# Mutating a minibinder against an AP2/ERF domain-containing protein

The target was an AP2/ERF domain-containing protein from Enterobacteriaceae.

Target sequence: MHRVNNLKNVREHKKYPNLKAGRKAFNNMFDRTLYNPDYADVTISDEFSNLTSFLDWHEQNYHEVEESKKWQLDKDILTPGSREYSPQNCMYVPPEVNQLFKSTKPGKYMKGVEASGKKFKAYCSVDGKKIFLGIYHTELEAHKEYLKWRKARLIYLSIKYKTHPKLSTALLKHANKL

Starting binder: DLEELREELVEVAEEYQDAIDKLIKAYEEGDKDYDNAAEIFHDAVEKLIEVLDEIEEAEEEEE

In silico complex, binder last:
């Protein structure tokens, strides 16, 4: 769809108190679909392709918690498997949530697992810190411990963000799939 | 009952976060109590999942 930059009037700028964040999210969305091979099949809806239409949605959905990092636009948590940025698929999520859903390059072992001689270590990541979950005889045992942690983390975050029902419900839905 | 379970979920979530904070601190500092912190963390993870499962069962029975 066509990218439309239709915010030229200074008076219209005042309509958007979070304009800087909104314009950055809008530009990043297009940059990913244009230049990132992992996003080559991702589309952008008509509403999100128009800057003022996107900003109208942005102002109703954008959050910035006091001392924490700015919330990030996500298309995958609310509608798993979606390949389109749209008002129906997207929400802003805090960085700790976004980190939990970031794709990583497939490794030799299942997610959260590293070899340790003839055994396997389970680990997870919280706030950029690697946490050792235990050591197990099989790769599957280690992966199951990672999944227990992931489920508990999703439940915890759903409670932490209960004042944001759309996010909280989506997180709990993901936890229940595990 | 369901309201009691939801209150318990909040309490267990707080215990979970406390346990993970202590585990991270013990890991970064090389604390001799890492094994104890890890046990408490694993128990908190199990409890959180169990309480959620009980809530979901109670909600299904009320349909």
């Amino acid at each position: 769809m066509h990218r439309v930059n239709n915010l030229k009037n200074v008076r219209e700028h005042k309509k958007y108190p979070n304009l800087k964040a909104g314009r950055k999210a809008f530009n990043n969305m297009f940059d990913r679909t244009l230049y990132n091979p992992d996003y080559a099949d991702v589309t952008i809806s008509d509403e999100f392709s128009n800057l003022t239409s996107f900003l109208d949605w942005h102002e109703q959905n954008y959050h910035e918690v006091e001392e924490s990092k700015k919330w990030q636009l996500d298309k995958d948590i609310l509608t798993p498997g979606s390949r389109e940025y749209s008002p129906q698929n997207c929400m802003y999520v805090p960085p700790e949530v976004n980190q939990l859903f970031k794709s990583t390059k497939p490794g030799k072992y299942m997610k959260g697992v590293e070899a340790s001689g003839k055994k396997f270590k389970a680990y997870c990541s919280v706030d950029g810190k690697k946490i050792f979950l235990g050591i197990y005889h099989t790769e599957l045992e280690a992966h199951k411990e990672y999944l227990k942690w992931r489920k508990a983390r999703l439940i915890y975050l759903s409670i932490k963000y209960k004042t944001h029902p759309k996010l909280s419900t989506a997180l709990l839905k993901h936890a229940n799939k595990l | 009952d369901l309201e009691e379970l939801r209150e318990e979920l909040v309490e267990v979530a707080e215990e979970y976060q406390d346990a993970i904070d202590k585990l991270i601190k013990a890991y970064e500092e090389g604390d001799k109590d890492y094994d104890n912190a890890a046990e408490i963390f694993h128990d908190a993870v199990e409890k959180l999942i169990e309480v959620l499962d009980e809530i979901e069962e109670a909600e299904e029975e009320e349909e």

All structures and mutation effects described here were inferred from a model's predictions, and none was measured.

Trial 1. The mutation p.Glu56Tyr produced a large predicted gain. Glu56, in the binder's second helix, had formed a hydrogen bond with target Asn176. Tyrosine kept that bond and also rested against the asparagine, so the benefit may have come from offering a broad ring surface along with a polar tip. Elsewhere, binder His42 gained a hydrogen bond to target Glu145, while binder Phe41 and Leu52 lost touch with target Leu133 and Leu172, respectively. This design became the baseline.

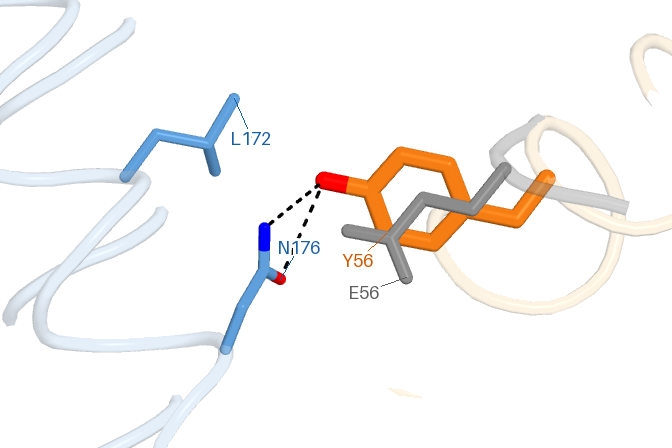
The site of p.Glu56Tyr, with the old side chain in gray, the new one in orange, and target Leu172 and Asn176 in blue. Here and below, any dashes link polar atoms that lie close in one sampled model; some don't hold up in repeat predictions, and the text doesn't count them.

Trial 2. With p.Tyr16Val + p.Ile49Gln, computed binding went down sharply. In the baseline, Tyr16 on the first helix lay against target Ala152, Arg153 and Tyr156, and Ile49 on the second met target Lys151 and Ala152. The model could not place the variant reliably, leaving no new contacts to inspect. Valine is much smaller than tyrosine and glutamine more polar than isoleucine, so either could have weakened the packing along this target helix. Both were discarded.

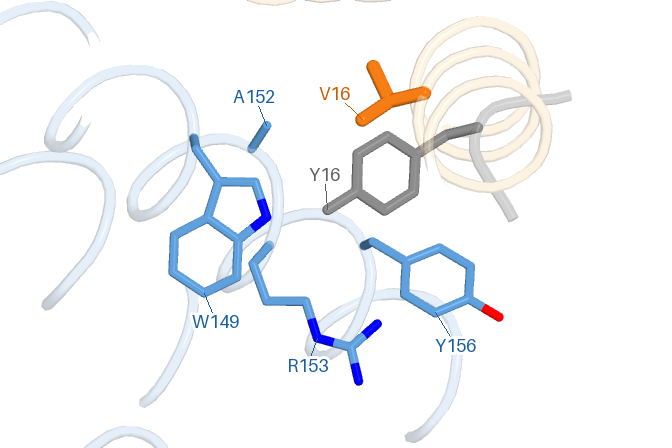
A close-up of p.Tyr16Val with target Trp149, Ala152, Arg153 and Tyr156.

Trial 3. The pair p.Tyr16Leu + p.Gln17Tyr was far less likely to bind, by the model. Again the binder's position was uncertain. Leucine removed the ring at position 16, while tyrosine replaced a flexible glutamine that had both touched target Tyr156 and hydrogen-bonded to it. Two setbacks now involved losing the aromatic side chain at 16, which suggested that it mattered, although neither tested it alone. The baseline stayed.

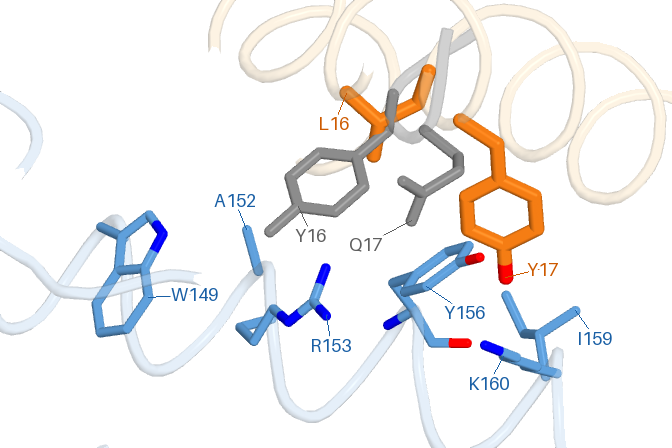
The p.Tyr16Leu + p.Gln17Tyr variant laid onto the earlier design's pose, with target Trp149, Ala152, Arg153, Tyr156, Ile159 and Lys160.

Trial 4. Predicted affinity was much lower after p.Ile49Leu + p.Tyr56Phe. Both changes look mild: leucine shifts the branch point of the side chain beside target Lys151 and Ala152, and phenylalanine lacks only tyrosine's hydroxyl. That hydroxyl, however, is what lets the side chain form a conventional hydrogen bond with target Asn176. With no dependable structure for the variant, the cause remained open, and the pair was dropped.

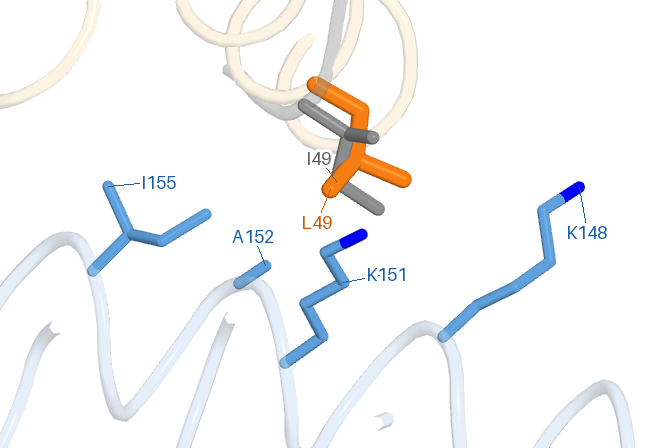
Position 49 in p.Ile49Leu, shown with target Lys148, Lys151, Ala152 and Ile155.

Trial 5. On its own, p.Val45Arg caused a large predicted loss. Val45, midway along the binder's second helix, had nestled against target Lys148 and Ala152. The arginine variant yielded no trustworthy arrangement of the two proteins. A long, positive side chain was plausibly hard to accommodate beside a lysine, at least in this version of the binder. Valine was retained.

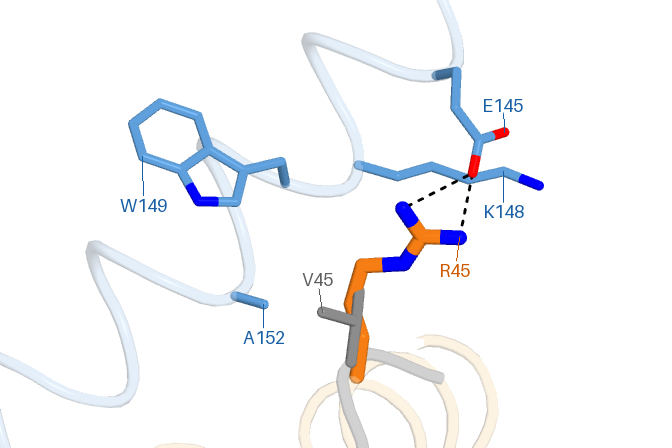
The p.Val45Arg mutation among target Glu145, Lys148, Trp149 and Ala152.

Trial 6. Computed binding went down with p.Gln17Asp + p.Val45Ala. Aspartate preserved both the hydrogen bond and the close contact that glutamine had made with target Tyr156. Alanine, in contrast, no longer reached target Lys148 and only grazed Ala152. Thinner packing at binder position 45 was the more visible explanation, though a cost from the aspartate could not be excluded. Neither mutation was kept.

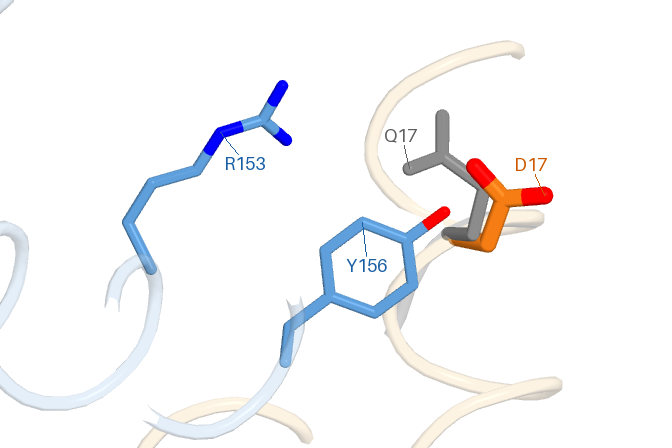
A view of p.Gln17Asp with target Arg153 and Tyr156.

Trial 7. The combination p.Asp1Asn + p.Ile24Leu made the binder more likely to bind, by the model. Residue 1, at the binder's tip, had no lasting contact with the target before or after. At position 24 in the first helix, isoleucine had touched target Lys129, whereas leucine reached both Lys129 and Ile131. Leucine branches farther from the backbone, which may have suited the greasy surface on this target strand, but the removal of a negative charge at position 1 could also have contributed. Both mutations entered the baseline.

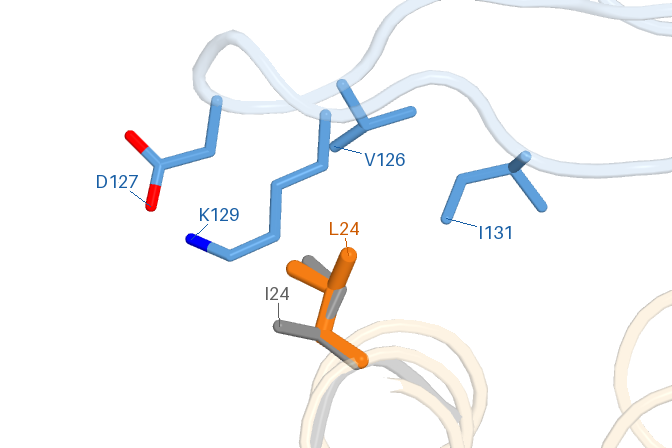
The site of p.Ile24Leu, with target Val126, Asp127, Lys129 and Ile131.

Trial 8. Applied to the updated baseline, p.Val45Arg lowered predicted affinity steeply. This time the binder adopted a different pose. Where valine had met target Lys148 and Ala152, arginine lay against target Val126 and Arg153, close to the latter's positive charge. The shift suggested that this binder could not easily fit arginine into its original arrangement, and the alternative brought like charges together. The mutation was set aside.

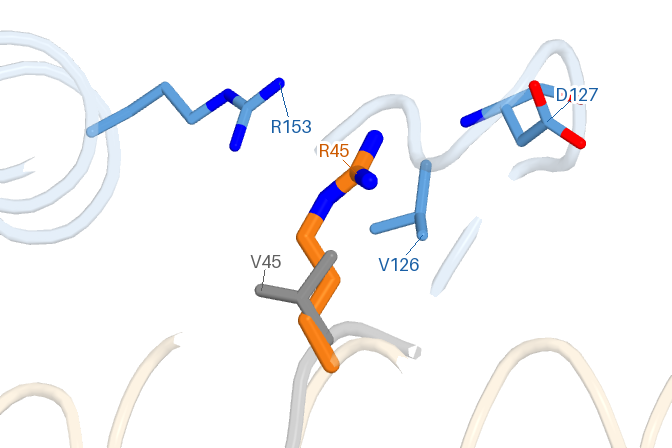
The p.Val45Arg mutation with target Val126, Asp127 and Arg153, the old binder laid onto the new pose.

Trial 9. A predicted gain followed p.Tyr16Phe + p.Glu46Asp + p.Leu52Tyr. Phe16 kept tyrosine's contacts with target Ala152, Arg153 and Tyr156, so these did not require the hydroxyl. The shorter Asp46 held the salt bridge to target Lys148 while giving up its packing there. Leu52 had touched only target Ile155, but Tyr52 extended to Leu172 and Asn176 as well and hydrogen-bonded to Asn176, as binder Tyr56 lost its own bond to that residue. Binder Gln17 added a hydrogen bond to target Arg153, binder Asp53 formed a salt bridge with target Lys151, and binder Phe41 returned to target Leu133. Tyrosine's wider reach at 52 was an appealing explanation, but no mutation was isolated. All three were carried forward.

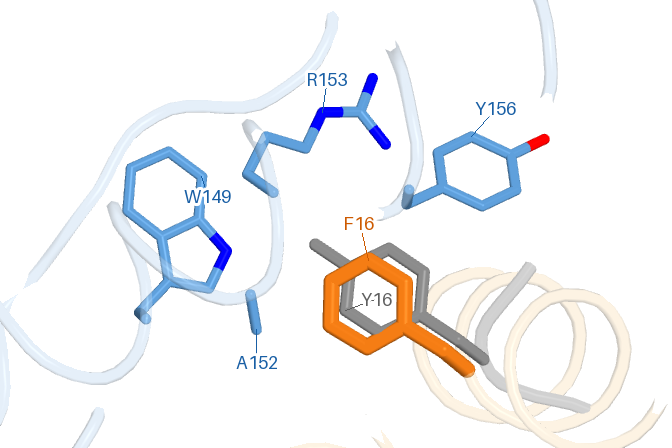
A close-up of p.Tyr16Phe with target Trp149, Ala152, Arg153 and Tyr156.

Trial 10. Predicted affinity was lower for p.Phe41Val + p.His42Tyr + p.Ile49Leu. Phe41 had covered target Leu133 and Trp149, and the smaller valine made no consistent contact. His42 had leaned on target Leu133 and hydrogen-bonded to its backbone, whereas tyrosine bonded to target Glu145 instead. Leu49 kept isoleucine's partners, target Lys148, Lys151 and Ala152. Binder Gln17 and Leu48 also lost interactions with target Tyr156. The weakened hold around target Leu133 seemed the likeliest cause, and the baseline was unchanged.

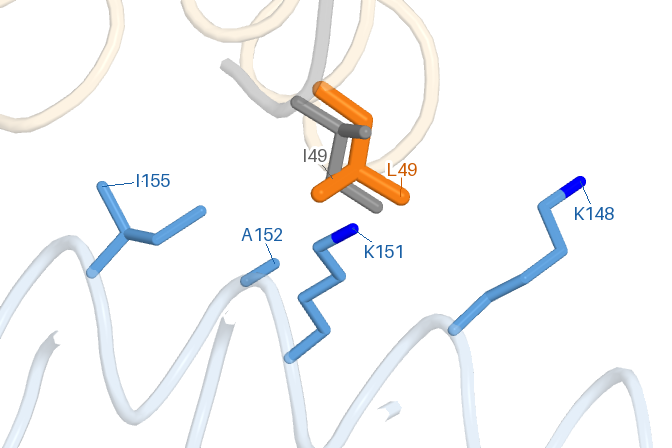
The p.Ile49Leu mutation beside target Lys148, Lys151, Ala152 and Ile155.

Trial 11. Computed binding stayed about level with p.Val10Ala + p.Val45Arg. Binder position 10 was out of regular contact with either side chain. Arg45 now kept valine's contacts with target Lys148 and Ala152, added Trp149 and formed a salt bridge with target Glu145. It also sat near the positive charge of target Lys148, which lost its salt bridge to binder Asp46, so benefits and costs may have cancelled. The contrast with the earlier arginine trials suggested that the surrounding sequence mattered, though the contacts did not reveal how. The pair was not adopted.

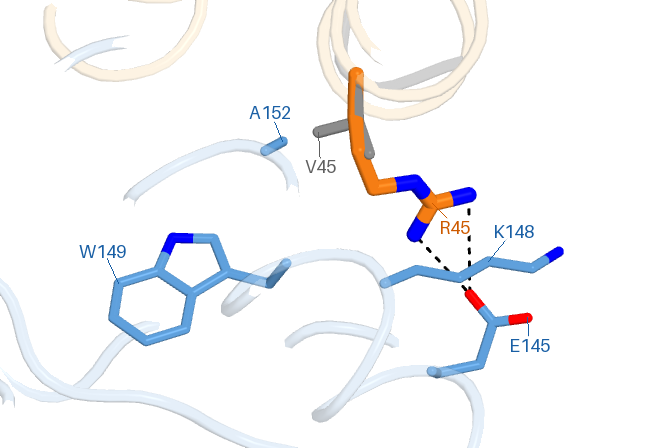
Position 45 in p.Val45Arg, with target Glu145, Lys148, Trp149 and Ala152.

Trial 12. The model rated p.Leu23Gln + p.Asp46Lys + p.Asp53Asn less likely to bind. Gln23 still touched target Ile131, although with a more polar side chain than leucine. Lys46 lost aspartate's salt bridge to target Lys148 and found no stable partner, and neutral Asn53 merely brushed target Lys151. Binder Tyr34 and His42 also lost their hydrogen bonds to the backbone of target Phe132 and Leu133. Removing two acids opposite two lysines was a plausible cost, but could not be separated from the rest. None of the mutations was kept.

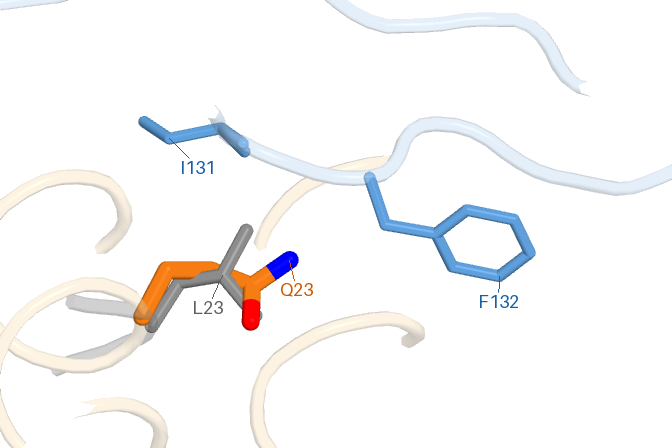
A view of p.Leu23Gln with target Ile131 and Phe132.

Trial 13. Predicted affinity was essentially unchanged by p.Phe41Tyr. Tyrosine stayed against target Leu133 but left Trp149, which binder Phe16 now touched. Binder Tyr27 picked up target Phe132, while a few other interactions lapsed, including the hydrogen bond from binder Gln17 to target Tyr156. Either ring appeared acceptable at position 41, and phenylalanine remained in the baseline.

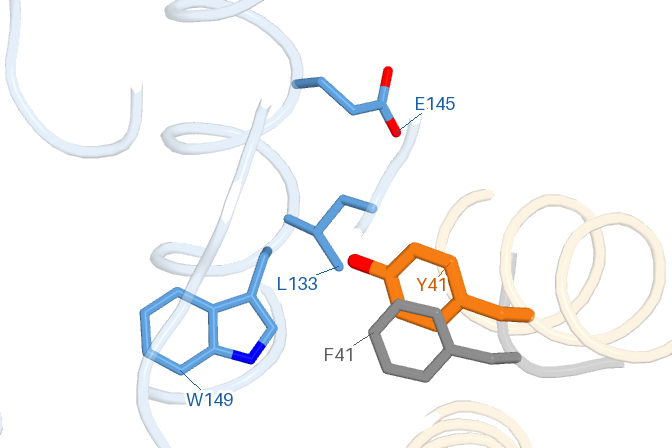
The site of p.Phe41Tyr, with target Leu133, Glu145 and Trp149.

Trial 14. Neither a clear predicted gain nor a loss came from p.Phe41Tyr + p.Val45Arg + p.Asp53Glu. Tyr41 matched phenylalanine's contacts with target Leu133 and Trp149, and Glu53 preserved the salt bridge to target Lys151, suggesting that either acid could serve. Arg45 paired with target Glu145, but gave up valine's contact with Ala152 and lay near the like charge of Lys148. The salt bridge between binder Glu28 and target Lys129 disappeared, as did the bond from binder His42 to the target backbone, with no evident net penalty. The baseline held.

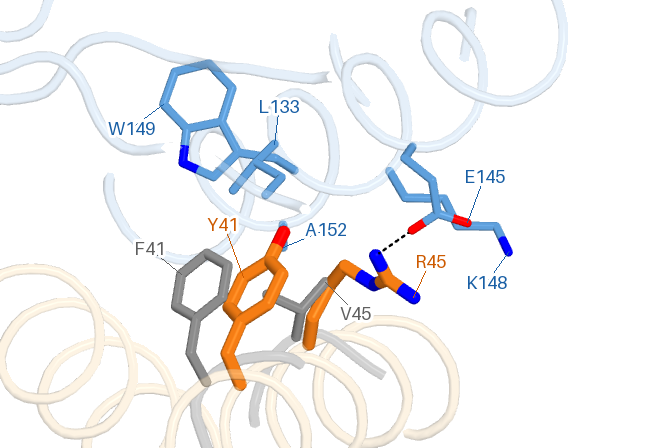
The p.Val45Arg and p.Phe41Tyr mutations with target Leu133, Glu145, Lys148, Trp149 and Ala152.

Trial 15. With p.Phe41Tyr + p.Val45Arg + p.Ile55Leu, the binder was about as likely to bind as before, by the model. Tyr41 again covered target Leu133 and Trp149, and Arg45 again balanced attraction to target Glu145 against proximity to Lys148. Neither isoleucine nor leucine at binder position 55 engaged the target consistently. These changes appeared tolerable but offered no advantage, and they were not carried forward.

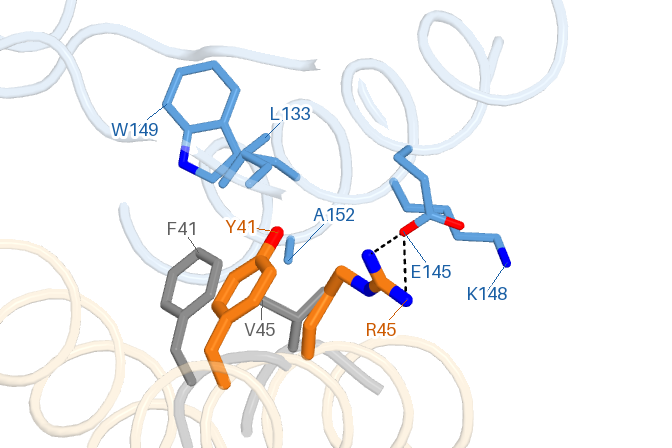
Target Leu133, Glu145, Lys148, Trp149 and Ala152 around p.Val45Arg and p.Phe41Tyr.

Trial 16. Computed binding fell a long way with p.Leu23Phe + p.Ile49Phe + p.Tyr56Phe. Leu23 had rested on target Ile131, Ile49 on target Lys148, Lys151 and Ala152, and Tyr56 on target Asn176. The variant could not be positioned with confidence. Bulky rings at 23 and 49 may have crowded the interface. As in trial 4, positions 49 and 56 changed together, so their effects could not be separated. The baseline was retained.

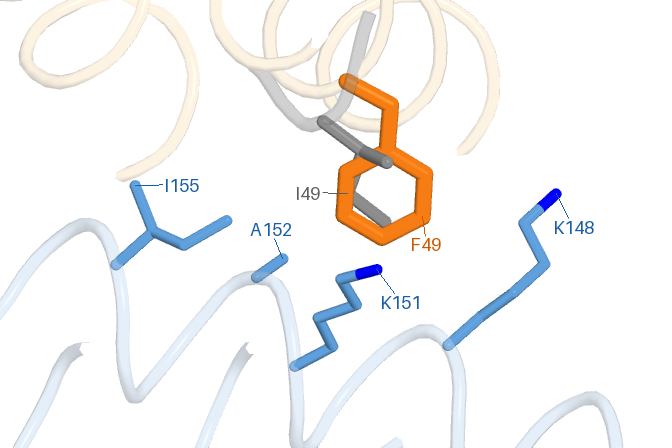
A close-up of p.Ile49Phe with target Lys148, Lys151, Ala152 and Ile155.

The best design overall came from trial 9 and carried p.Asp1Asn + p.Tyr16Phe + p.Ile24Leu + p.Glu46Asp + p.Leu52Tyr + p.Glu56Tyr. The model placed it confidently and rated it far more likely to bind than the starting binder.

Final binder: NLEELREELVEVAEEFQDAIDKLLKAYEEGDKDYDNAAEIFHDAVDKLIEVYDEIYEAEEEEE

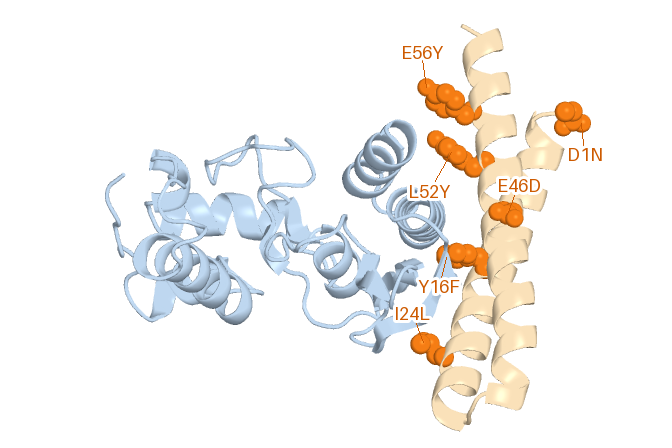
The whole final complex, with the target in pale blue, the binder in pale orange and the side chains that differ from the start as orange spheres.

For this target, the predictions favored a nonpolar core along the helix bearing Ala152, Ile155 and Tyr156. The binder supplied an aromatic ring at 16 and aliphatic side chains at 45, 48 and 49, with Leu9 and Ala13 meeting target Ile159. Around target Asn176, the predictions favored tyrosines at binder positions 52 and 56, which combine a ring with a polar tip. Only the gain at 56 was isolated.

Along the target's strands, the preferred design set leucines at 23 and 24 against target Ile131 and a ring, phenylalanine or tyrosine, at 41 against target Leu133. Binder Tyr34 and His42 hydrogen-bonded to the target backbone there. Acids at binder positions 28, 46 and 53 faced target Lys129, Lys148 and Lys151, though individual salt bridges sometimes lapsed without a net predicted loss.

The predictions argued against losing the ring at binder position 16 or 41, shrinking Val45, removing the acids at 46 and 53 together, putting a polar or bulky residue at 49, or dropping the hydroxyl at 56. Each of those warnings came from combined mutations and remains tentative. Arginine at 45 ranged from a large predicted loss to no change, leaving compact valine as the favored choice.